# Mutating a nanobody against a DUF6941 family protein: what each change did at the interface

The target is a DUF6941 family protein from Bacillaceae.

Target sequence: MPKVATFMYCERAEQDQNGKIQISNPLLAMIPLYVPGTFSFSVVFSVTGITIDQDNSIRILFKGPNESEAPLVDTGDALIPKGALDTPIDTRDVPIEFKGMMFNLDFRNINLKYEGIYTSIVYINGDLTGEFPIYVKAGEPQ

Starting nanobody, the first parent sequence, numbered sequentially along the chain: EVQLVESGGGVVQPGGSLRLSCVASRIISTMSFLAWYRQTPGNQRDWLATILSISSIYYADSVKGRFTVSRDNAKNTVYLQMNSLRPEDTALYYCRDFISGYWGQGTLVTVSS

Predicted structure:
């Protein structure tokens, strides 16, 4: 059964040439200079328990606190093709349920209209698989 | 409205090479979750390759070893390098950025003698 594990908001995440992720400034809350205002951030998470012998789908949303408004981000269903893993295939002794994929999604200049709780939502194969809230509050004037 | 623009298509002899580009008209992501597809008339789009932002790049068996995806973050551009081209590679080639949800309009590749 698919699971989202290790979900983190951060200021920036970059993938090095070996496919390894480097995470800068994990975030407990988003503190833009102004609300309303723009904010750039990354989310890093892993998915385990997907079946590598078939195609899978993933959909990621980022929603604001006002439920009546459309999500700020909606990827739609994206193909995770059969055989896709970010664990090297030649590590054959690793049980399949511990193999997974790391996602680094980078969101640039997202318009945050409101202070309050924003939520990242992950669907795998159409099933709600995780919800990850974060609080947004405008920074203090400097 | 944000669009992706594919370019670099053209006519090439069998065994030749082409390099396609996919560029976002506005920066709303780093092109970190993206796939390449191609489509021939009367057929559905065929998946070719996927960048999964932390994962390795994955290829369909039909192009593995001949096609290579790369990314230039400074230019917000993803490339598809196509080598050892065959007549059956003739198609309209598309990119899709999953973060923004946009498709490109496609660039035509014709492989003929």
């Amino acid at each position: 059964m698919p699971k989202v594990a290790t979900f983190m908001y951060c200021e920036r995440a970059e993938q090095d040439q070996n496919g390894k992720i480097q995470i800068s400034n994990p975030l407990l809350a988003m503190i833009p200079l102004y609300v309303p205002g723009t904010f750039s951030f990354s989310v890093v998470f892993s998915v385990t328990g997907i079946t590598i012998d078939q195609d899978n789908s993933i959909r990621i949303l980022f929603k604001g606190p006002n439920e009546s408004e459309a999500p700020l981000v909606d990827t739609g269903d994206a193909l995770i093709p059969k055989g896709a893993l970010d664990t090297p295939i030649d590590t054959r002794d690793v049980p399949i349920e511990f193999k997974g994929m790391m996602f680094n999604l980078d969101f640039r200049n997202i318009n945050l209209k409101y202070e309050g709780i924003y939520t990242s939502i992950v669907y795998i194969n159409g099933d709600l698989t995780g919800e990850f809230p974060i609080y947004v509050k405008a920074g203090e004037p400097q | 409205e944000v669009q992706l623009v594919e370019s670099g298509g053209g006519v090439v002899q069998p065994g030749g090479s082409l390099r396609l580009s996919c560029v976002a008209s506005r920066i709303i992501s780093t092109m970190s979750f993206l796939a390449w597809y191609r489509q021939t008339p009367g057929n559905q789009r065929d998946w070719l390759a996927t960048i999964l932002s932390i994962s390795s790049i994955y290829y369909a068996d039909s192009v593995k070893g001949r096609f290579t995806v790369s990314r230039d973050n400074a230019k917000n551009t993803v490339y598809l390098q196509m080598n050892s081209l065959r007549p059956e590679d003739t198609a309209l080639y598309y990119c899709r950025d999953f973060i923004s949800g946009y498709w490109g309009q496609g660039t035509l590749v014709t492989v003929s003698s």

All structures and outcomes here are computed: a structure prediction model supplied the interface scores behind every comparison, and no experiment has tested them.

## 1. Arg96→Tyr and Phe98→Leu

Both mutations fall in CDR3. In the parent sequence, Arg96 made only slight contact with the target's Thr75 and Asp77, while Phe98 sat against the target's Thr75 and Ala78.

The double mutant is predicted to bind far more weakly, so the parent sequence stayed as it was. The model no longer placed the nanobody reliably, which leaves no new contacts to read. Leucine is smaller than phenylalanine and lacks its ring, so a poorer fit at position 98 may have contributed, but the two mutations were not separated.

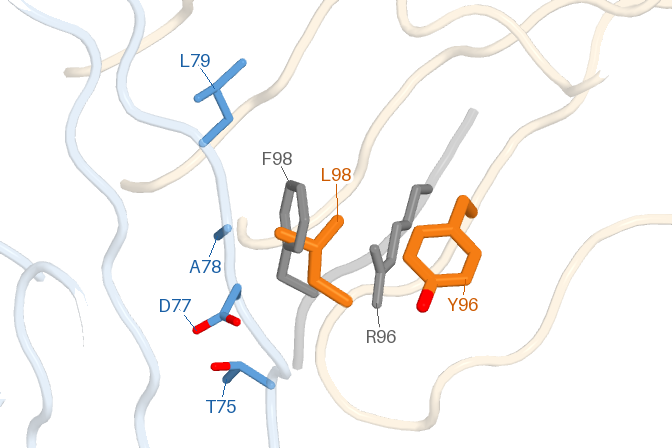
Close-up of Arg96→Tyr and Phe98→Leu, with the old side chains in gray, the new ones in orange and the target's Thr75, Asp77, Ala78 and Leu79 in blue. Throughout, dashed lines are the polar contacts of just the one model drawn; the text follows the consensus of the predictions, so the two can differ.

## 2. Ile28→Thr, Ser53→Gly and Ile54→Phe

Ile28, in CDR1, lightly touched the target's Asp106 and Arg108. In CDR2, the Ser53 side chain hydrogen-bonded to the backbone of the target's Asn104. Its neighbor Ile54 lay against the target's Ile21, Met102 and Asn104, with a backbone hydrogen bond to Gln15.

This mutant ranks better than the parent sequence and replaced it, carrying all three mutations forward. The whole pose shifted. Phe54 now rested on the target's Ala13 and Asn104, with a backbone hydrogen bond to Asn104, while Thr28 and Gly53 made only slight contacts. Elsewhere, the binder's Ser32 gained contact with the target's Leu105 and a side-chain hydrogen bond to the backbone of Asp106. The larger, aromatic Phe54 may have helped, but with three mutations and a moved pose, no single one can take the credit.

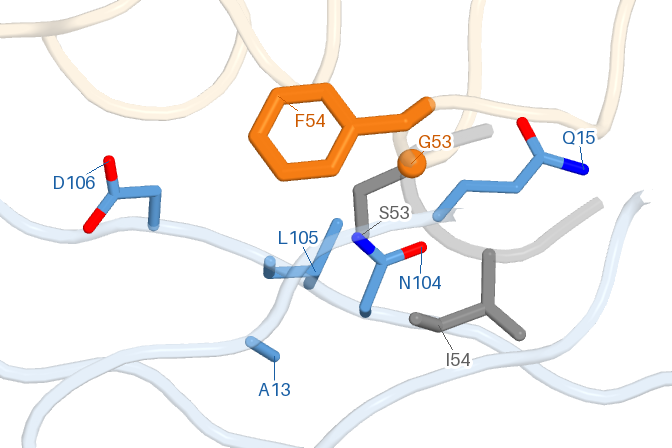
Close-up of Ser53→Gly and Ile54→Phe, the old binder laid onto the new pose, with the target's Ala13, Gln15, Asn104, Leu105 and Asp106.

## 3. Leu52→Val and Ser55→Asn

These are both CDR2 positions. In the new parent sequence, Leu52 sat against the target's Phe103, and Ser55 just reached the target's Gln15.

The mutant scores below the parent sequence, which was kept. Val52 still met Phe103, and Asn55 made slight contact with Gln15 and Gly19. The binder's Phe54, however, lost its backbone hydrogen bond to the target's Asn104. Valine is smaller than leucine and may fill the space beside Phe103 less well, though Asn55 could equally be at fault.

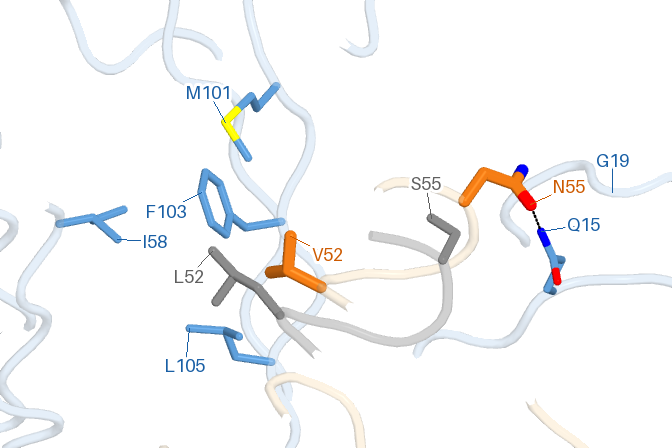
Close-up of Leu52→Val and Ser55→Asn, with the target's Gln15, Gly19, Ile58, Met101, Phe103 and Leu105.

## 4. Thr30→Lys, Phe33→Leu and Phe98→Glu

Thr30, in CDR1, hydrogen-bonded to the target's Asp106 and also touched Arg108. Phe33, in the same loop, was surrounded by the target's Ile60, Thr75, Ala78 and Leu105. Phe98, in CDR3, shared Thr75 and Ala78 with it.

Together the three mutations are predicted to be severely damaging, and none was kept. The model gave no dependable pose. A likely contributor is Glu98, which puts a negative charge where an aromatic ring had met Ala78, but the mutant cannot show how much each mutation cost.

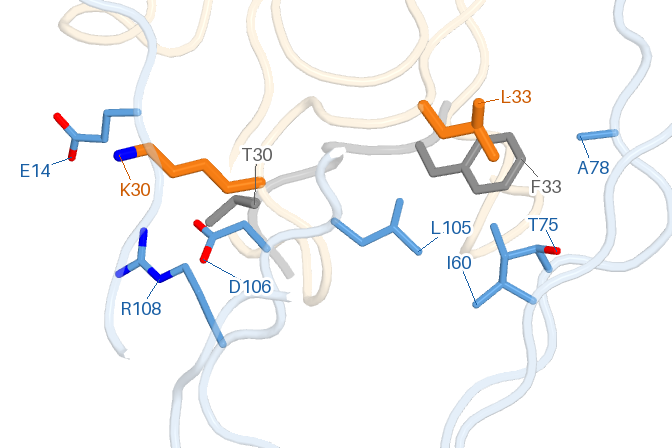
Close-up of Thr30→Lys and Phe33→Leu, with the target's Glu14, Ile60, Thr75, Ala78, Leu105, Asp106 and Arg108.

## 5. Tyr58→Phe

Tyr58, at the end of CDR2, lay against the target's Pro81, Ala84 and Met101. The mutation removes only its hydroxyl group.

On its own, this change is predicted to be advantageous, and Phe58 entered the parent sequence. It kept all three contacts and added the target's Ile80. The surroundings are largely nonpolar, so a ring without a polar group probably suits them better.

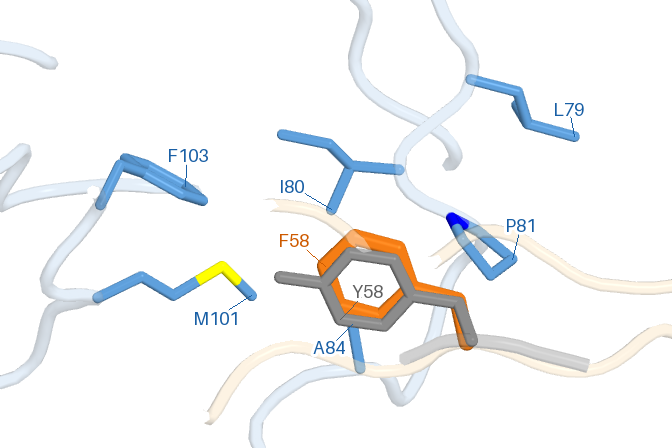
Close-up of Tyr58→Phe, with the target's Leu79, Ile80, Pro81, Ala84, Met101 and Phe103.

## 6. Phe33→Asp and Phe98→His

Here the two neighboring aromatics changed together. Phe33 touched the target's Ile60, Thr75, Ala78 and Leu105, and Phe98 touched Thr75 and Ala78.

The mutant ranks far worse, and the parent sequence was unchanged. Again the prediction offered no trustworthy placement. Aspartate is small and charged, a poor match for the nonpolar Ile60, Ala78 and Leu105, so Asp33 is a plausible culprit, although His98 was altered at the same time.

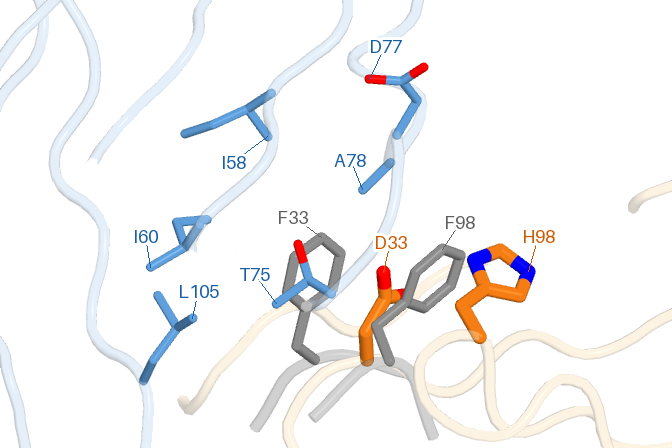
Close-up of Phe33→Asp and Phe98→His, with the target's Ile58, Ile60, Thr75, Asp77, Ala78 and Leu105.

## 7. Ile99→Arg

Ile99, in CDR3, was in contact with the target's Val73, Leu105 and Phe107, all nonpolar.

This single mutation is predicted to weaken binding drastically, and Ile99 was retained. No confident arrangement of the complex remained. The probable reason is that arginine brings a long, positively charged side chain to a spot lined by greasy ones. Because nothing else changed, the loss belongs to this position.

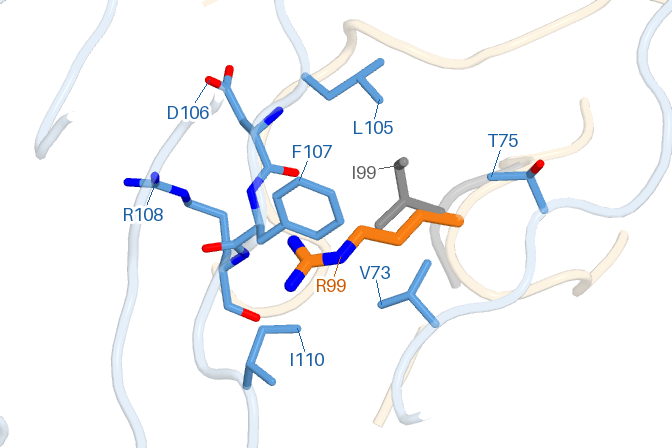
Close-up of Ile99→Arg, the mutant laid onto the earlier design's pose, with the target's Val73, Thr75, Leu105, Asp106, Phe107, Arg108 and Ile110.

## 8. Phe33→Ser and Phe98→Arg

The same aromatic pair was replaced with different residues. As before, Phe33 met the target's Ile60, Thr75, Ala78 and Leu105, while Phe98 met Thr75 and Ala78.

Predicted binding was weaker than for the parent sequence, which carried on unaltered. Arg98 kept both of its neighbors and its side chain hydrogen-bonded to the backbone of Thr75. Ser33 kept only a faint contact with Leu105. The small, polar serine probably left much of the nonpolar surface uncovered, and the contacts gained elsewhere, including one between the binder's Phe58 and the target's Phe103, did not make up for it.

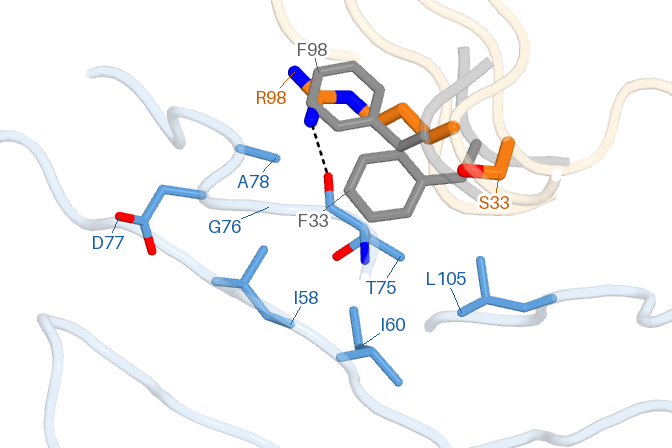
Close-up of Phe33→Ser and Phe98→Arg, with the target's Ile58, Ile60, Thr75, Gly76, Asp77, Ala78 and Leu105.

## 9. Thr30→Tyr

In the current parent sequence, Thr30 of CDR1 rested against the target's Asp106.

The mutation is predicted to be tolerated: the score hardly moved, and threonine stayed. Tyr30 held on to Asp106 and also reached the target's Arg108. The extra contact brought no predicted gain, and the contacts do not explain why.

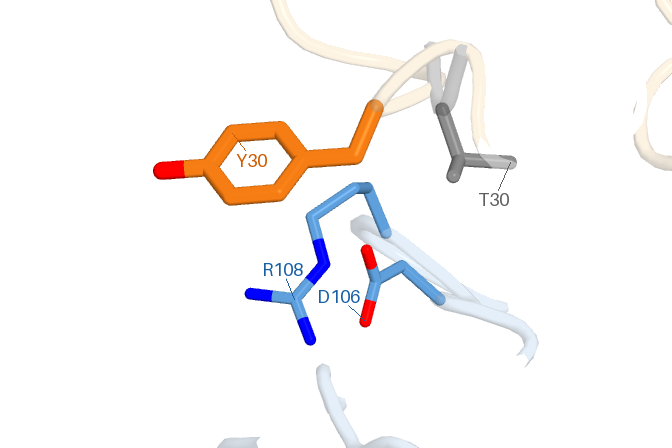
Close-up of Thr30→Tyr, with the target's Asp106 and Arg108.

## 10. Thr28→Tyr and Ser55→Thr

Thr28, in CDR1, touched the target's Arg108 and Asn109 and hydrogen-bonded to Asn109. Ser55, in CDR2, made slight contact with Gln15 and Met102.

This mutant scores level with the parent sequence, so neither mutation was adopted. Tyr28 was left with a weak contact to Arg108, while the Thr55 side chain gained a hydrogen bond to the backbone of Met102. The loss at one position may have offset the gain at the other, but that is only an inference.

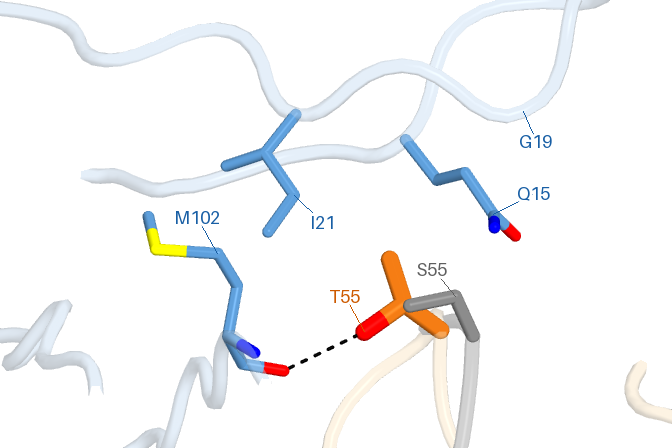
Close-up of Ser55→Thr, with the target's Gln15, Gly19, Ile21 and Met102.

## 11. Thr28→Ser, Gly53→Leu and Ser56→Asn

Thr28 had the same contacts with Arg108 and Asn109 as before. Gly53 only grazed the target's Asn104, and Ser56, also in CDR2, sat against the target's Phe103.

The triple mutant ranks worse and was set aside. Ser28 kept only slight contacts, Leu53 pressed on Asn104, and the Asn56 side chain hydrogen-bonded to the backbone of Met102. Meanwhile, the binder's Phe54 lost its backbone hydrogen bond to Asn104, and Phe58 lost Ile80. The bulkier Leu53 may have disturbed its neighbor Phe54, though the mutant does not isolate it.

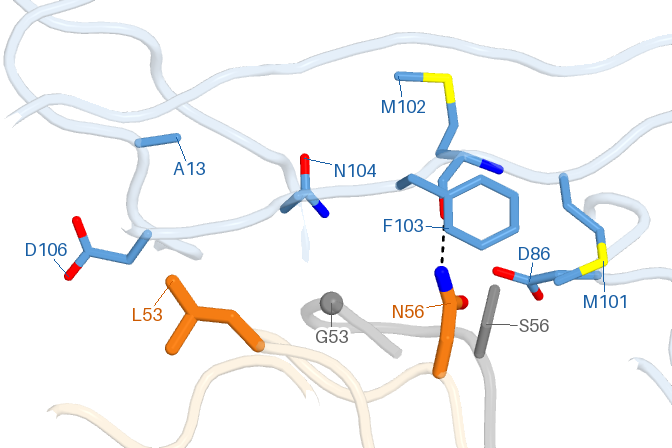
Close-up of Gly53→Leu and Ser56→Asn, with the target's Ala13, Asp86, Met101, Met102, Phe103, Asn104 and Asp106.

## 12. Ser29→Asp and Ser56→Asn

Ser29, in CDR1, lightly touched the target's Arg108. Ser56 again lay against Phe103.

The pair is predicted to bind more tightly than the parent sequence, and both mutations were carried forward. Asn56 kept Phe103 and added a side-chain hydrogen bond to the backbone of Met102. Asp29 made slight contact with Arg108 and Asn109. Asparagine's polar side chain probably suits the exposed backbone, but the previous mutant had the same bond and scored lower alongside other mutations, so the credit stays shared.

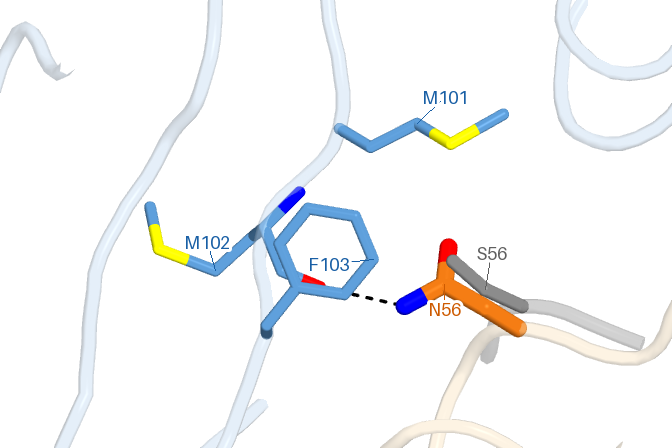
Close-up of Ser56→Asn, with the target's Met101, Met102 and Phe103.

## 13. Phe54→Tyr and Phe98→His

Phe54 now touched the target's Ala13, Glu14, Gln15 and Asn104, with a backbone hydrogen bond to Asn104. Phe98 kept its place against Thr75 and Ala78.

No real change was predicted, and the parent sequence stood. Tyr54 lost Ala13 but kept the backbone bond and gained a hydrogen bond to Asp106. His98 lost Ala78, yet its side chain hydrogen-bonded to the backbone of Thr75. In both places, polar contacts may have compensated for lost nonpolar ones.

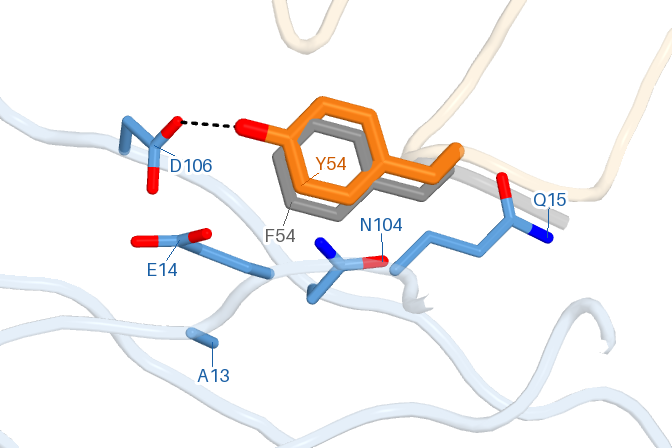
Close-up of Phe54→Tyr, with the target's Ala13, Glu14, Gln15, Asn104 and Asp106.

## 14. Arg26→Thr, Ser32→Arg and Phe54→Val

Arg26, in CDR1, brushed the target's Asn109. Ser32 touched Leu105 and Asp106, and its side chain hydrogen-bonded to the backbone of Asp106. Phe54 had the contacts described in the previous mutant's parent.

Predicted binding fell sharply, and all three mutations were dropped. Arg32 formed a salt bridge with Asp106, but Thr26 had no lasting contact, and Val54 no longer touched Ala13, Glu14 or Gln15. The binder's Thr30 also lost Asp106. The smaller Val54 probably covered less of the target, and the new salt bridge did not rescue the score.

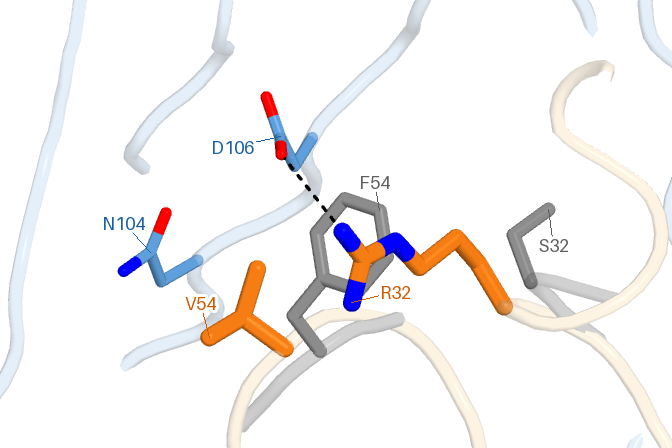
Close-up of Ser32→Arg and Phe54→Val, the old binder laid onto the new pose, with the target's Asn104 and Asp106.

## 15. Asp29→Ser, Leu52→Phe and Phe98→Tyr

Asp29 made slight contact with Arg108 and Asn109, Leu52 sat against Phe103, and Phe98 against Thr75 and Ala78.

The mutant performed about as well as the parent sequence, which was retained. Ser29 had no steady contact, Phe52 spread across the target's Ile58, Ile60, Phe103 and Leu105, and Tyr98 preserved both old contacts. Phe52's broader nonpolar contact may have balanced a small loss elsewhere, but the combined result cannot confirm it.

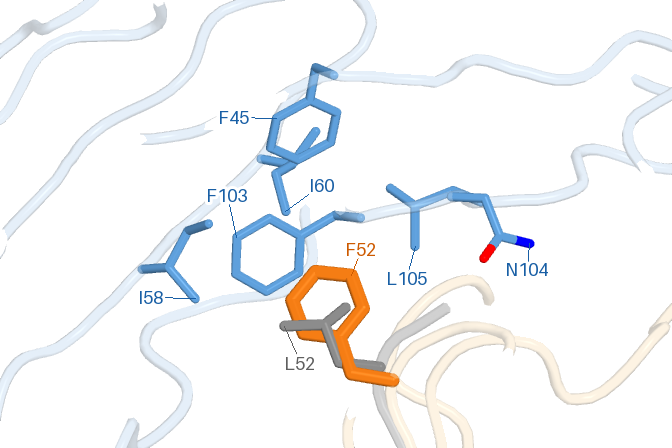
Close-up of Leu52→Phe, with the target's Phe45, Ile58, Ile60, Phe103, Asn104 and Leu105.

## 16. Gly53→Phe and Phe58→Leu

Gly53 still only grazed Asn104. Phe58 covered the target's Ile80, Pro81, Ala84 and Met101.

This double mutant is predicted to be heavily damaged, and the parent sequence kept both original residues. Phe53 gained Ile21 and Asn104, but Leu58 lost Ile80 and Met101. The binder's Phe54 also lost its backbone bond to Asn104, and Thr30 its hydrogen bond to Asp106. Leucine's smaller, nonaromatic side chain probably covers this patch less well; Phe53's share is unknown.

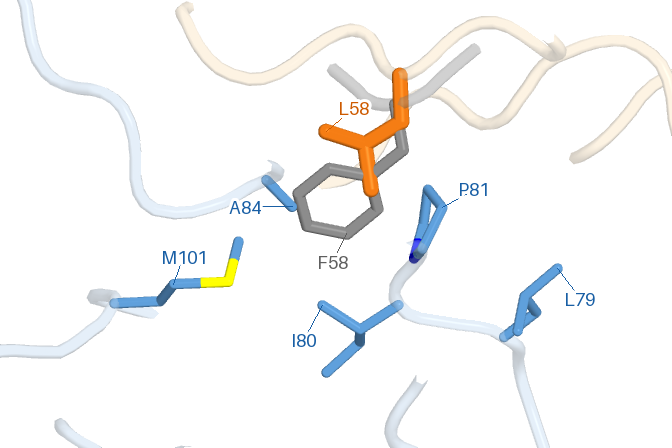
Close-up of Phe58→Leu, with the target's Leu79, Ile80, Pro81, Ala84 and Met101.

## 17. Gly53→Pro and Phe54→Trp

These adjacent CDR2 residues had familiar roles: Gly53 close to Asn104, and Phe54 against Ala13, Glu14, Gln15 and Asn104.

The mutant ranks far below the parent sequence, which remained in place. Trp54 actually touched more of the target, including Ile21, Val44 and Met102, but its backbone bond to Asn104 was gone. The binder's Ser32 lost its contacts with Leu105 and Asp106. Trp54's extra bulk, or the rigid proline beside it, may have pushed the loop out of its earlier fit.

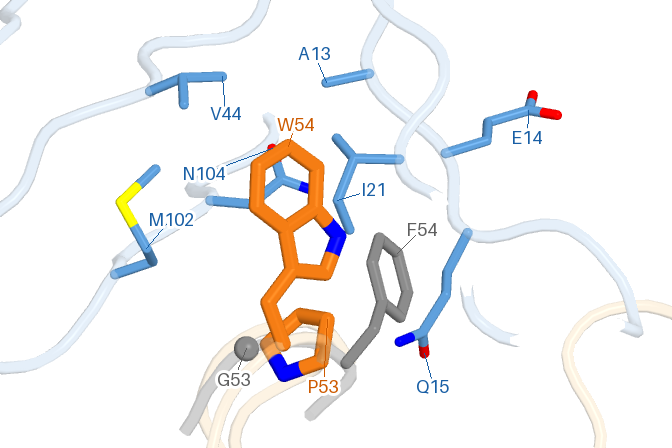
Close-up of Gly53→Pro and Phe54→Trp, the old binder laid onto the new pose, with the target's Ala13, Glu14, Gln15, Ile21, Val44, Met102 and Asn104.

## 18. Phe33→Leu

Phe33 was now in contact with the target's Thr75, Ala78 and Leu105.

As a single mutation, this one is predicted to weaken binding, and phenylalanine was kept. Leu33 touched the same three residues, so the contact list does not account for the drop. The loss of size and aromaticity is the likeliest explanation.

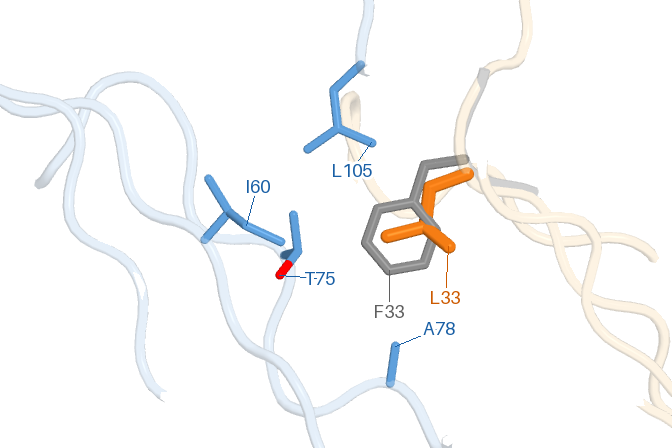
Close-up of Phe33→Leu, with the target's Ile60, Thr75, Ala78 and Leu105.

## The final design

The best design overall is the parent sequence left standing after the last mutant. It differs from the start by Ile28→Thr, Ser29→Asp, Ser53→Gly, Ile54→Phe, Ser56→Asn and Tyr58→Phe, and is predicted to bind far more tightly than the starting nanobody.

Final nanobody sequence: EVQLVESGGGVVQPGGSLRLSCVASRITDTMSFLAWYRQTPGNQRDWLATILGFSNIFYADSVKGRFTVSRDNAKNTVYLQMNSLRPEDTALYYCRDFISGYWGQGTLVTVSS

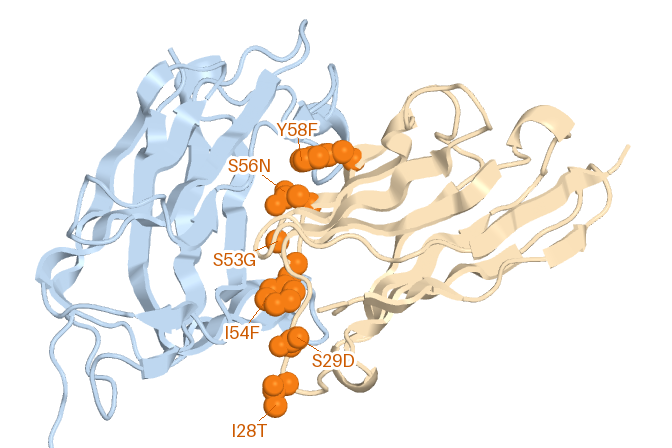
The whole final complex, with the target in pale blue, the binder in pale orange and the side chains that differ from the start as orange spheres.

## What this target wants from a binder

The predictions favor a nonpolar core in the binder. Position 99 needs an uncharged, greasy side chain such as isoleucine against the target's Val73 and Phe107; arginine there was ruinous on its own. Position 33 favors phenylalanine, since even leucine cost something, and mutants with serine or aspartate also lost ground. Position 58 favors phenylalanine over tyrosine beside Ile80, Pro81, Ala84 and Met101, while leucine appeared only in a failed pair.

Position 98 looks more flexible. Tyrosine and histidine each appeared in mutants that held level, whereas leucine, glutamate and arginine appeared only in weaker ones, always with other mutations. At position 54, phenylalanine or tyrosine looks suitable; valine and tryptophan came with large losses, again in combination. Leucine at 52 is a sound choice, and phenylalanine may be tolerated.

Around this core, modest polar residues seem to serve best. Ser32 and Asn56 use their side chains to bond to the target's backbone at Asp106 and Met102, and Thr30 meets Asp106, though tyrosine did as well there. Glycine at 53 is the cautious choice, because every mutant that replaced it with something bulkier fell behind. Asp29 remains unproven: a mutant that lost it held level.

The main things to avoid are charge in the nonpolar core and side chains that are too small to cover it. More contacts alone are no guarantee of a better predicted score.